Design review of a nanobody against an Agromyces DUF433 protein

The starting design is a nanobody (VHH) modelled with all three CDRs and part of its framework against the helices and loops of its target, a DUF433 domain-containing protein from Agromyces. Every structure and outcome here comes from computation, with nothing measured in a lab. Residues are numbered sequentially along each chain, not by an antibody scheme.

Target sequence: MKATEPRLTRAVVEWTGWGTAPVPVRDDARVIARFGATAGPALVKAARRLEADYTGCSAEFRTRHPELGVDAVEALAWANAHDTL

Starting design: DVQLVESGGGLVQAGGSLRLSCAASGFTFSDYPMYWGRQAPGKGREWVSGITQGGDFTAYASSVKGRFTISRDNAKNTLYLQMNNLKPEDTALYYCARFRFGESSESGFYWGQGTQVTVSS

Predicted complex (target, then binder):
């Protein structure tokens, strides 16, 4: 089944910096600039909530969040791995 | 199978230079950010430097900033670390690393076997 939340998926990737930063960044301003002053803050809040919900197990997380594309899960796993480096 | 093979280490006098290489295989190299870490005798492993998938952005530990330069050649599947103005405290086993993600429930990093750098005073 394909992800049903493409904006949220992209927002998580942008927020963490996966692909654009050498280490995870959690960049609220980047998301707000990308998605605008109305949607941006809501997407930042959602990304932060998803990161707080990530338990270190990507398979388990994907089961609980089938709405997310794999790129967002990879970005969160990357951020988590760096926090424990 | 993911393989990371470091080379280029050796013995060098303080103030000298070395260039480390990491040959990568078993994955699409350009899809992953890459890292150098090091482990001095009797100490834990520490982060040294990282580089984005395309090589456009880099980061460095404060202890090496201005002296070390990370780079990558995605056509050759190779990661590099140019180390200048080496100091005795740079003595360590140097590892390259790739972020690990997949169907296993484990996250973390793949590490190479390391290459020894020894800086004499």
């Amino acid at each position: 089944m394909k992800a049903t939340e493409p904006r949220l998926t992209r927002a998580v990737v942008e927020w963490t910096g996966w692909g654009t930063a050498p280490v995870p960044v959690r960049d609220d301003a980047r998301v707000i600039a990308r998605f605008g002053a109305t949607a941006g803050p809501a997407l930042v809040k959602a990304a932060r909530r998803l990161e707080a919900d990530y338990t270190g197990c990507s398979a388990e997380f994907r089961t609980r969040h089938p709405e997310l594309g794999v790129d967002a899960v990879e970005a969160l796993a990357w951020a988590n791995a760096h926090d424990t480096l | 199978d993911v393989q990371l093979v470091e080379s280029g280490g050796g013995l060098v006098q303080a103030g000298g230079s070395l260039r480390l290489s990491c040959a990568a295989s078993g994955f699409t190299f350009s899809d992953y950010p890459m890292y150098w870490g090091r482990q001095a005798p009797g100490k834990g492993r520490e982060w040294v430097s990282g580089i984005t998938q395309g090589g456009d952005f880099t980061a460095y530990a404060s202890s090496v900033k201005g002296r070390f330069t990370i780079s990558r050649d995605n056509a050759k599947n190779t990661l590099y670390l140019q180390m200048n103005n080496l100091k005795p405290e740079d003595t360590a086993l140097y590892y390259c690393a790739r972020f690990r993600f997949g169907e296993s429930s484990e996250s973390g990093f793949y590490w190479g076997q390391g290459t020894q750098v020894t800086v004499s005073s």

In CDR3, Phe99 lies against the target's Trp18, Ala77, Trp78 and Ala81, Phe101 covers target Ser58, Val70, Val73, Glu74 and Ala77, and Phe109 meets target Ala81, His82 and Leu85. In CDR1, Pro33 rests on target Trp18, while Tyr35 hydrogen bonds to the target's Trp78, His82 and Pro22 backbone. Thr52, Phe57 and Ala59 of CDR2 gather around that proline, and framework residues Trp47 and Trp111 reach target Leu85.

The first variant, S105T, leaves predicted binding about the same. The CDR3 serine only grazes target Gly56, Cys57 and Ser58, and threonine brushes the latter two, so its extra methyl seems to find little to bury. The starting design stays.

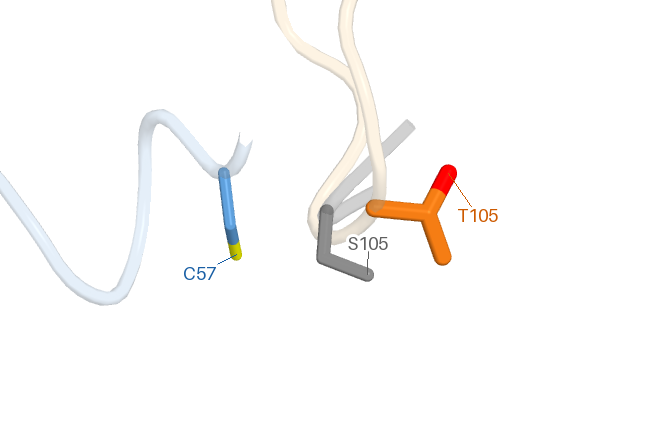
S105T beside target Cys57, with the old side chain gray, the new one orange and the target's residues blue. Here and below, any dashes link polar atoms that lie close in one sampled model; the discussion ignores those that don't recur across predictions.

E103L is expected to be a stronger binder. The CDR3 glutamate has no lasting contact, whereas leucine leans on target Arg62 and forms a main-chain hydrogen bond with the backbone of target Ala59. Leucine may suit the nonpolar stem of the arginine and so settle the loop close enough for the backbones to pair. This becomes the best design so far.

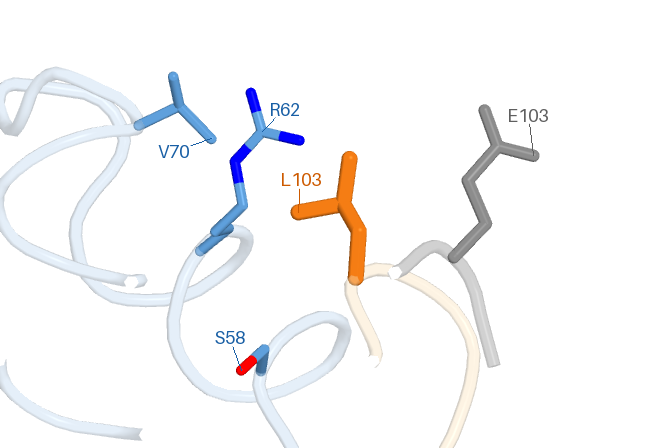
E103L with target Ser58, Arg62 and Val70.

G50F brings a large predicted loss and is dropped. Gly50 of CDR2 sits just within reach of target Pro22, and with phenylalanine there the nanobody cannot be placed reliably. There is probably no room for a ring, although no dependable structure confirms it.

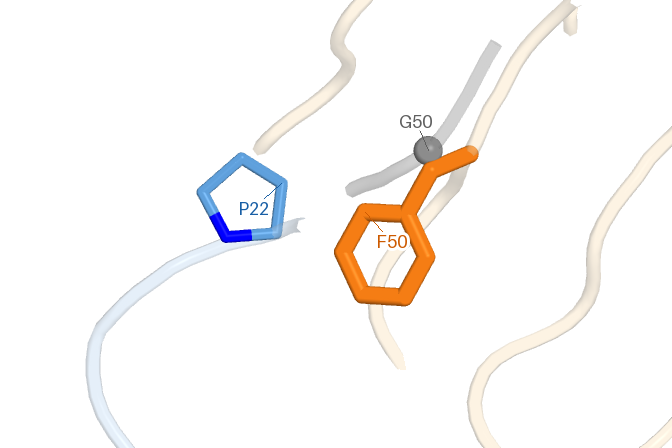
G50F with target Pro22.

Q53S is expected to be a much weaker binder and is also discarded. The CDR2 glutamine only skims target Gly19, yet the serine variant has no trustworthy binding arrangement. So faint a contact does not explain the result.

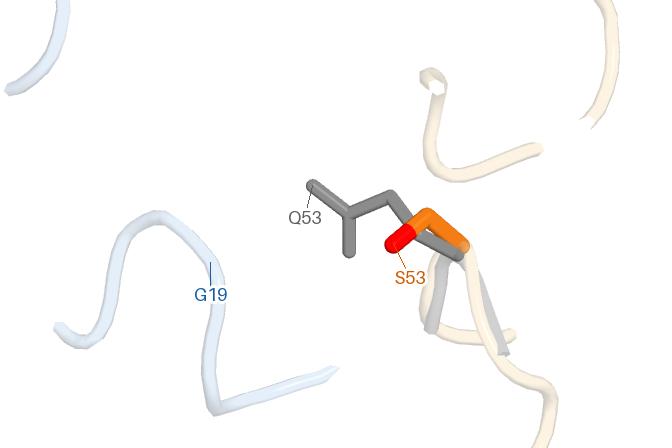
Q53S near target Gly19, with the variant laid onto the earlier design's pose.

With E106I, predicted binding hardly moves. In CDR3, isoleucine turns the glutamate's glancing contact with target Gly56 into closer packing against Gly56 and Cys57. Covering this bit of target loop apparently adds little, and Glu106 stays in the binder.

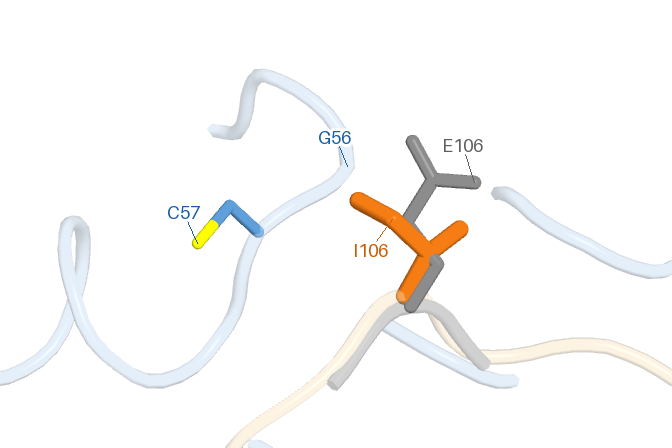
E106I with target Gly56 and Cys57.

S107Y gives a predicted loss. The small CDR3 serine lightly touches target Gly56, Ser58 and Ala77, while tyrosine presses against target Gly56, Asn80 and Ala81 and hydrogen bonds to Asn80. However, the binder's Phe101 loses target Val70, which suggests that the ring makes its contacts at a neighbour's expense. Serine is retained.

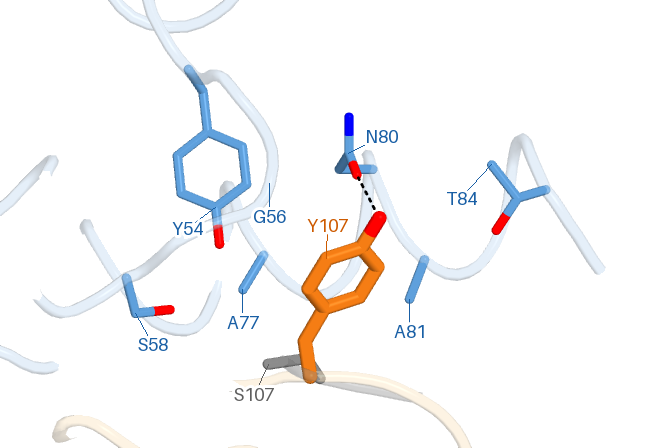
S107Y among target Tyr54, Gly56, Ser58, Ala77, Asn80, Ala81 and Thr84.

F57D yields a predicted gain and is carried forward. Aspartate keeps the contact that the CDR2 phenylalanine makes with target Pro22, and framework Trp47 picks up target His82. The proline evidently needs no aromatic partner here. A polar group may be more comfortable at this spot, but no new salt bridge appears to account for the gain.

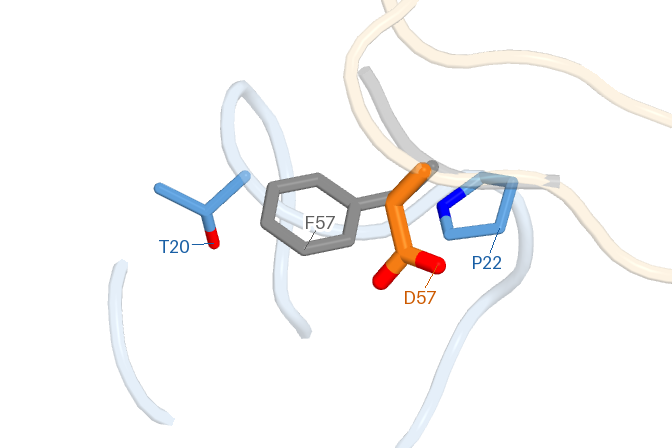
F57D with target Thr20 and Pro22.

T58E/F99Q is expected to be a far weaker binder and is not kept. Beforehand, Thr58 of CDR2 merely brushes target Pro22, while Phe99 of CDR3 fills the patch formed by target Trp18, Ala77, Trp78 and Ala81. Afterwards no reliable complex emerges. Putting a polar amide on that hydrophobic patch is the likelier cause, though the two mutations are not separated.

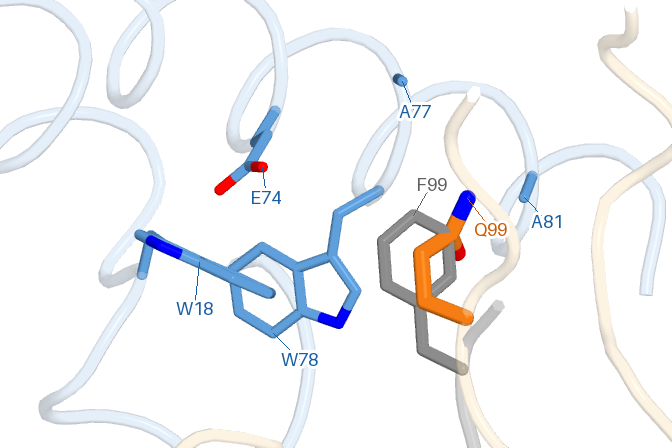
F99Q with target Trp18, Glu74, Ala77, Trp78 and Ala81.

S105E makes no appreciable predicted difference, so serine remains. Its faint contact with target Ser58 gives way to a glutamate with no consistent partner. Together with the threonine result, this suggests that binder position 105 contributes little to the interface.

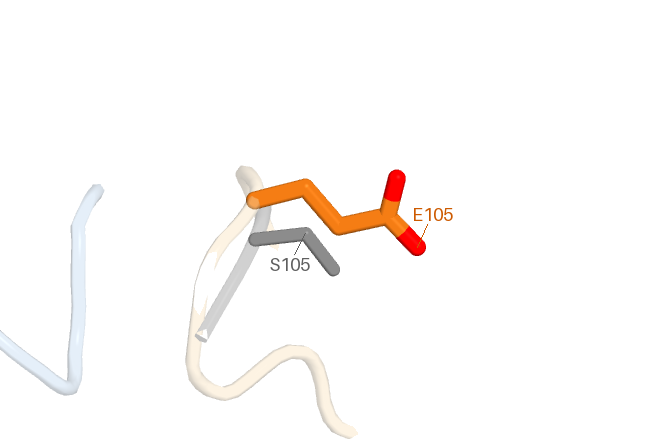
S105E, with no target residue close enough to be drawn.

A large predicted loss follows T58Y/F99L, which is set aside. The binder's Tyr58 grazes target Pro22 just as threonine does. Leu99 still reaches target Trp18 and Trp78 but gives up Ala77 and Ala81. Elsewhere, binder Trp47 and Ala59 both lose target Val23, and Trp47 also loses target His82. Hydrophobicity alone may not replace the breadth of a ring at position 99, although binder position 58 has again changed alongside it.

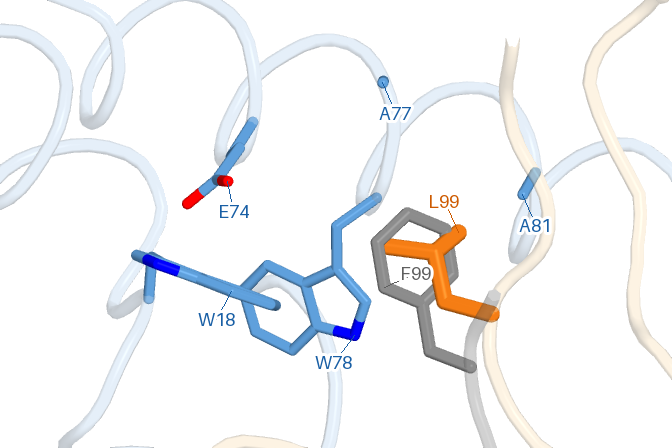
F99L with target Trp18, Glu74, Ala77, Trp78 and Ala81.

D57E is predicted to be neutral. Both acidic side chains rest against target Pro22, so this CDR2 position seems to tolerate the added length. The best design so far keeps aspartate.

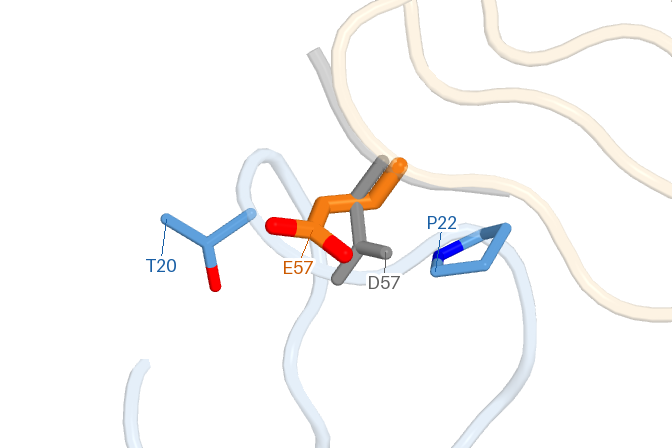
D57E with target Thr20 and Pro22.

G102S/S104T is expected to be a stronger binder, and both CDR3 mutations are adopted. Where Gly102 only approaches target Ser58, Ser102 makes a backbone hydrogen bond to it. Thr104, like the serine before it, just touches target Ala59, and the binder's Leu103 now extends to target Val70. Replacing a flexible glycine may steady the loop, but the gain belongs to the pair.

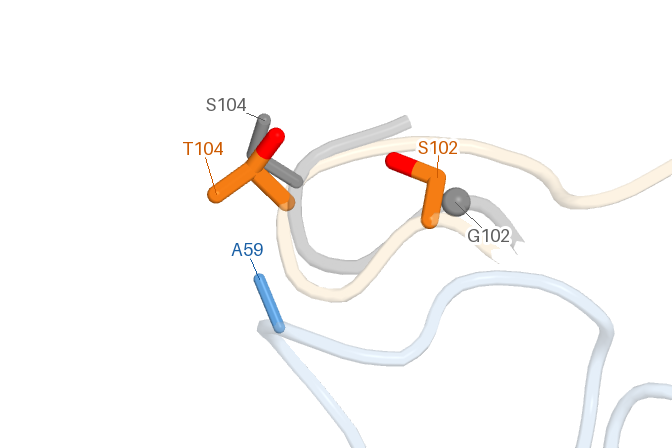
G102S/S104T with target Ala59.

For G50D/F101M the predicted loss is large, and neither mutation is kept. The binder's Gly50 lies close to target Pro22, and its Phe101 spans Val70, Val73, Glu74 and Ala77 on a target helix. The variant's placement is too uncertain to give new contacts. Forcing a charge into a tight space or taking the ring off the helix could each be responsible.

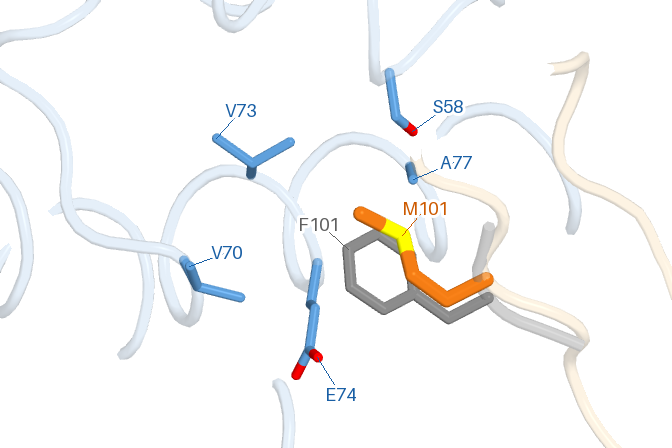
F101M with target Ser58, Val70, Val73, Glu74 and Ala77.

Y32H/Q53A produces a predicted gain and becomes the best design so far. Position 32 in CDR1 has no stable target contact with either residue, and Ala53 in CDR2 gives up the glutamine's slight touch on target Gly19. Framework Trp47 gains a hydrogen bond to the backbone of target His82 while leaving Val23, and binder Phe109 leaves target Leu85. The effect looks indirect, and the contacts do not say why this pair fares so differently from Q53S.

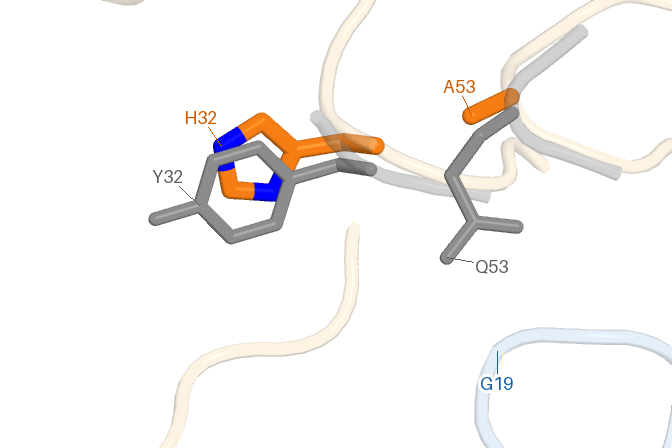
Y32H/Q53A with target Gly19.

D57R/S102F is expected to be a much weaker binder and is rejected. The local contacts survive, with Arg57 on target Pro22 and Phe102 keeping the backbone hydrogen bond to target Ser58. But binder Pro33 loses target Trp18, and binder Trp47 loses its bond to target His82, even as contacts with target Val23 and Leu85 return. Either the reversed charge or the added bulk might shift how the nanobody sits.

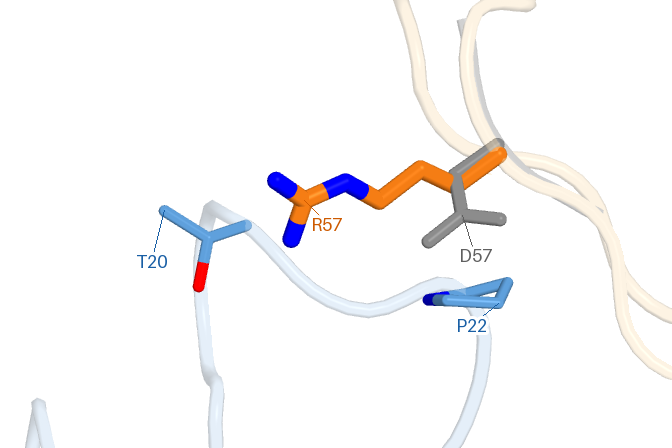
D57R with target Thr20 and Pro22.

F99Y/T104S comes out as a predicted loss and is left behind. Tyr99 keeps the phenylalanine's packing and adds hydrogen bonds to the target backbone at Glu74 and Trp78, while Ser104 still skims target Ala59. Contacts with target Val23 and Leu85 return, but binder Pro33 parts from target Trp18 and binder Trp47 from target His82. Accommodating the hydroxyl may cost more than its bonds repay, though the reversion in CDR3 could also contribute.

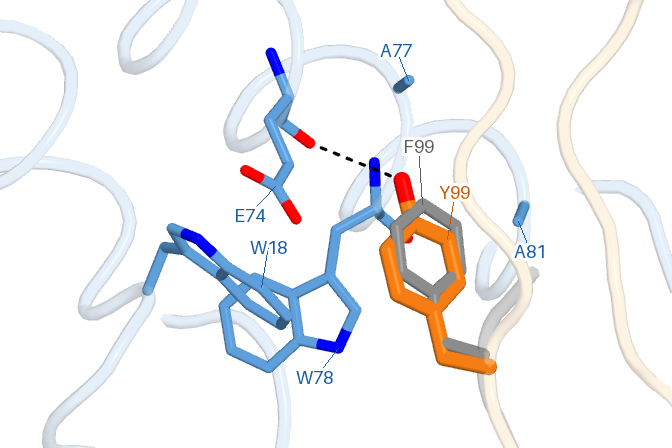
F99Y with target Trp18, Glu74, Ala77, Trp78 and Ala81.

Y35R/T52V leads to a large predicted loss and is dropped. In CDR1, Arg35 hydrogen bonds to target His82 but lacks the tyrosine's bonds to target Pro22 and Trp78. In CDR2, Val52 preserves the threonine's contacts with target Ala21 and Pro22. Both framework tryptophans come off target Leu85 and Trp47 loses its backbone bond to target His82, although it regains target Val23 and binder Phe109 regains Leu85. Losing the tyrosine's bonding network is a plausible cause, but is not isolated.

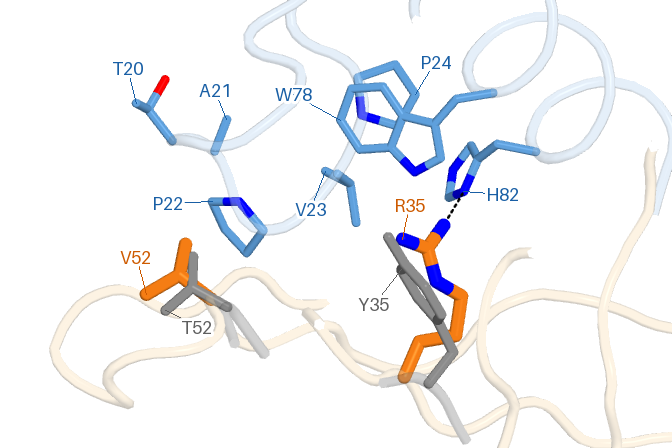
Y35R/T52V with target Thr20, Ala21, Pro22, Val23, Pro24, Trp78 and His82.

Y35T/L103R is expected to be a weaker binder and is not adopted. Thr35 touches target His82 but makes none of the tyrosine's hydrogen bonds. Arg103 gives up the leucine's packing and its backbone bond to target Ala59, and puts a positive charge near target Arg62. Binder Pro33 and Trp47 also lose target Trp18 and His82, respectively, and added contacts with target Val23 and Ser58 do not appear to compensate. Missing bonds and charge repulsion may both matter.

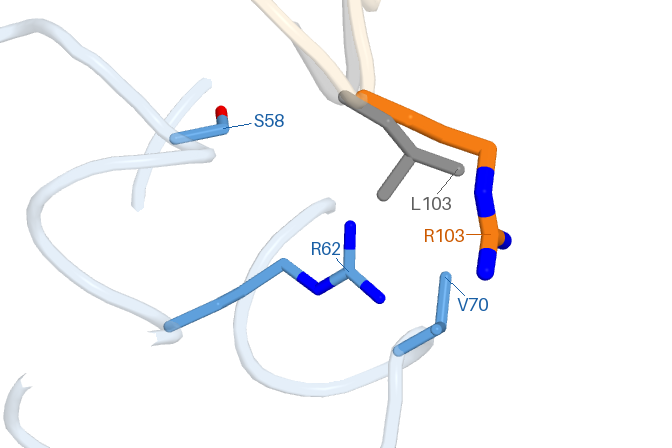
L103R with target Ser58, Arg62 and Val70.

T52L/S107M results in a large predicted loss and is discarded. Leu52 adds target Thr20 to the threonine's contacts, Met107 sits against target Ser58 and Ala77, which serine only brushes, and binder Trp47 gains a hydrogen bond to target His82. Yet the backbone bonds from binder Ser102 and Leu103 to target Ser58 and Ala59 both disappear. As with S107Y, extra bulk may displace CDR3, though the leucine could share the blame.

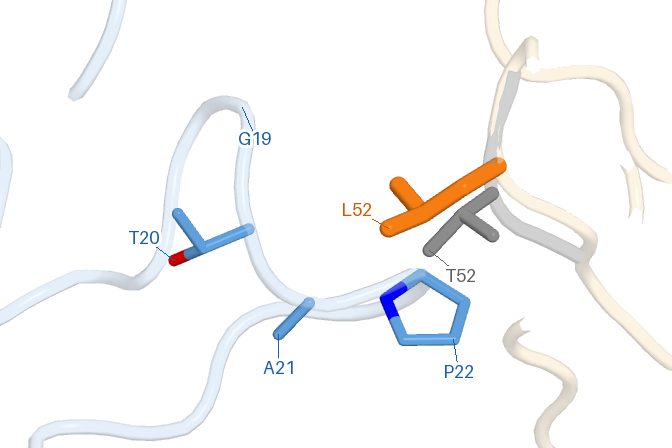
T52L with target Gly19, Thr20, Ala21 and Pro22.

The best design overall carries Y32H/Q53A/F57D/G102S/E103L/S104T. It is expected to be a much stronger binder than the starting design, and its interface is predicted with confidence.

Final design: DVQLVESGGGLVQAGGSLRLSCAASGFTFSDHPMYWGRQAPGKGREWVSGITAGGDDTAYASSVKGRFTISRDNAKNTLYLQMNNLKPEDTALYYCARFRFSLTSESGFYWGQGTQVTVSS

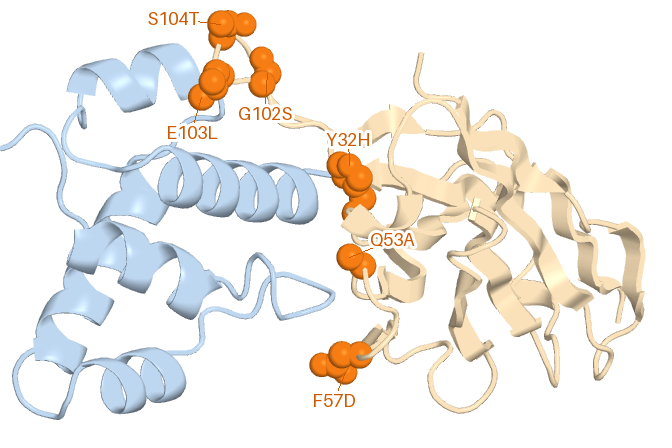
The whole final complex, with the target pale blue, the binder pale orange and side chains that differ from the start as orange spheres.

The predictions favor a binder that keeps an aromatic core: Phe99 on the patch around target Trp18 and Trp78, Phe101 along the target helix from Val70 to Ala77, and Tyr35 bonding to target Pro22 and Trp78. Every replacement of these fares worse, though always alongside a second mutation. Around that core, binder Pro33, Thr52, Ala59 and Phe109 add packing, while framework Arg45, Trp47 and Trp111 surround target Leu85.

They also favor a CDR3 backbone bonded to target Ser58 and Ala59, with nonpolar leucine at binder position 103, flanked by Ser102 and Thr104. An acidic residue suits binder position 57, and His32 with Ala53 helps as a pair, while binder positions 105 and 106 are indifferent to the changes tried. On the binder, the predictions argue against replacing Gly50, serine at 53 and bulk at 107, and less certainly against arginine at 57 or 103 and changes to Thr52 or Thr58. New contacts that disturb the core or the CDR3 backbone bonds tend to end in a predicted loss.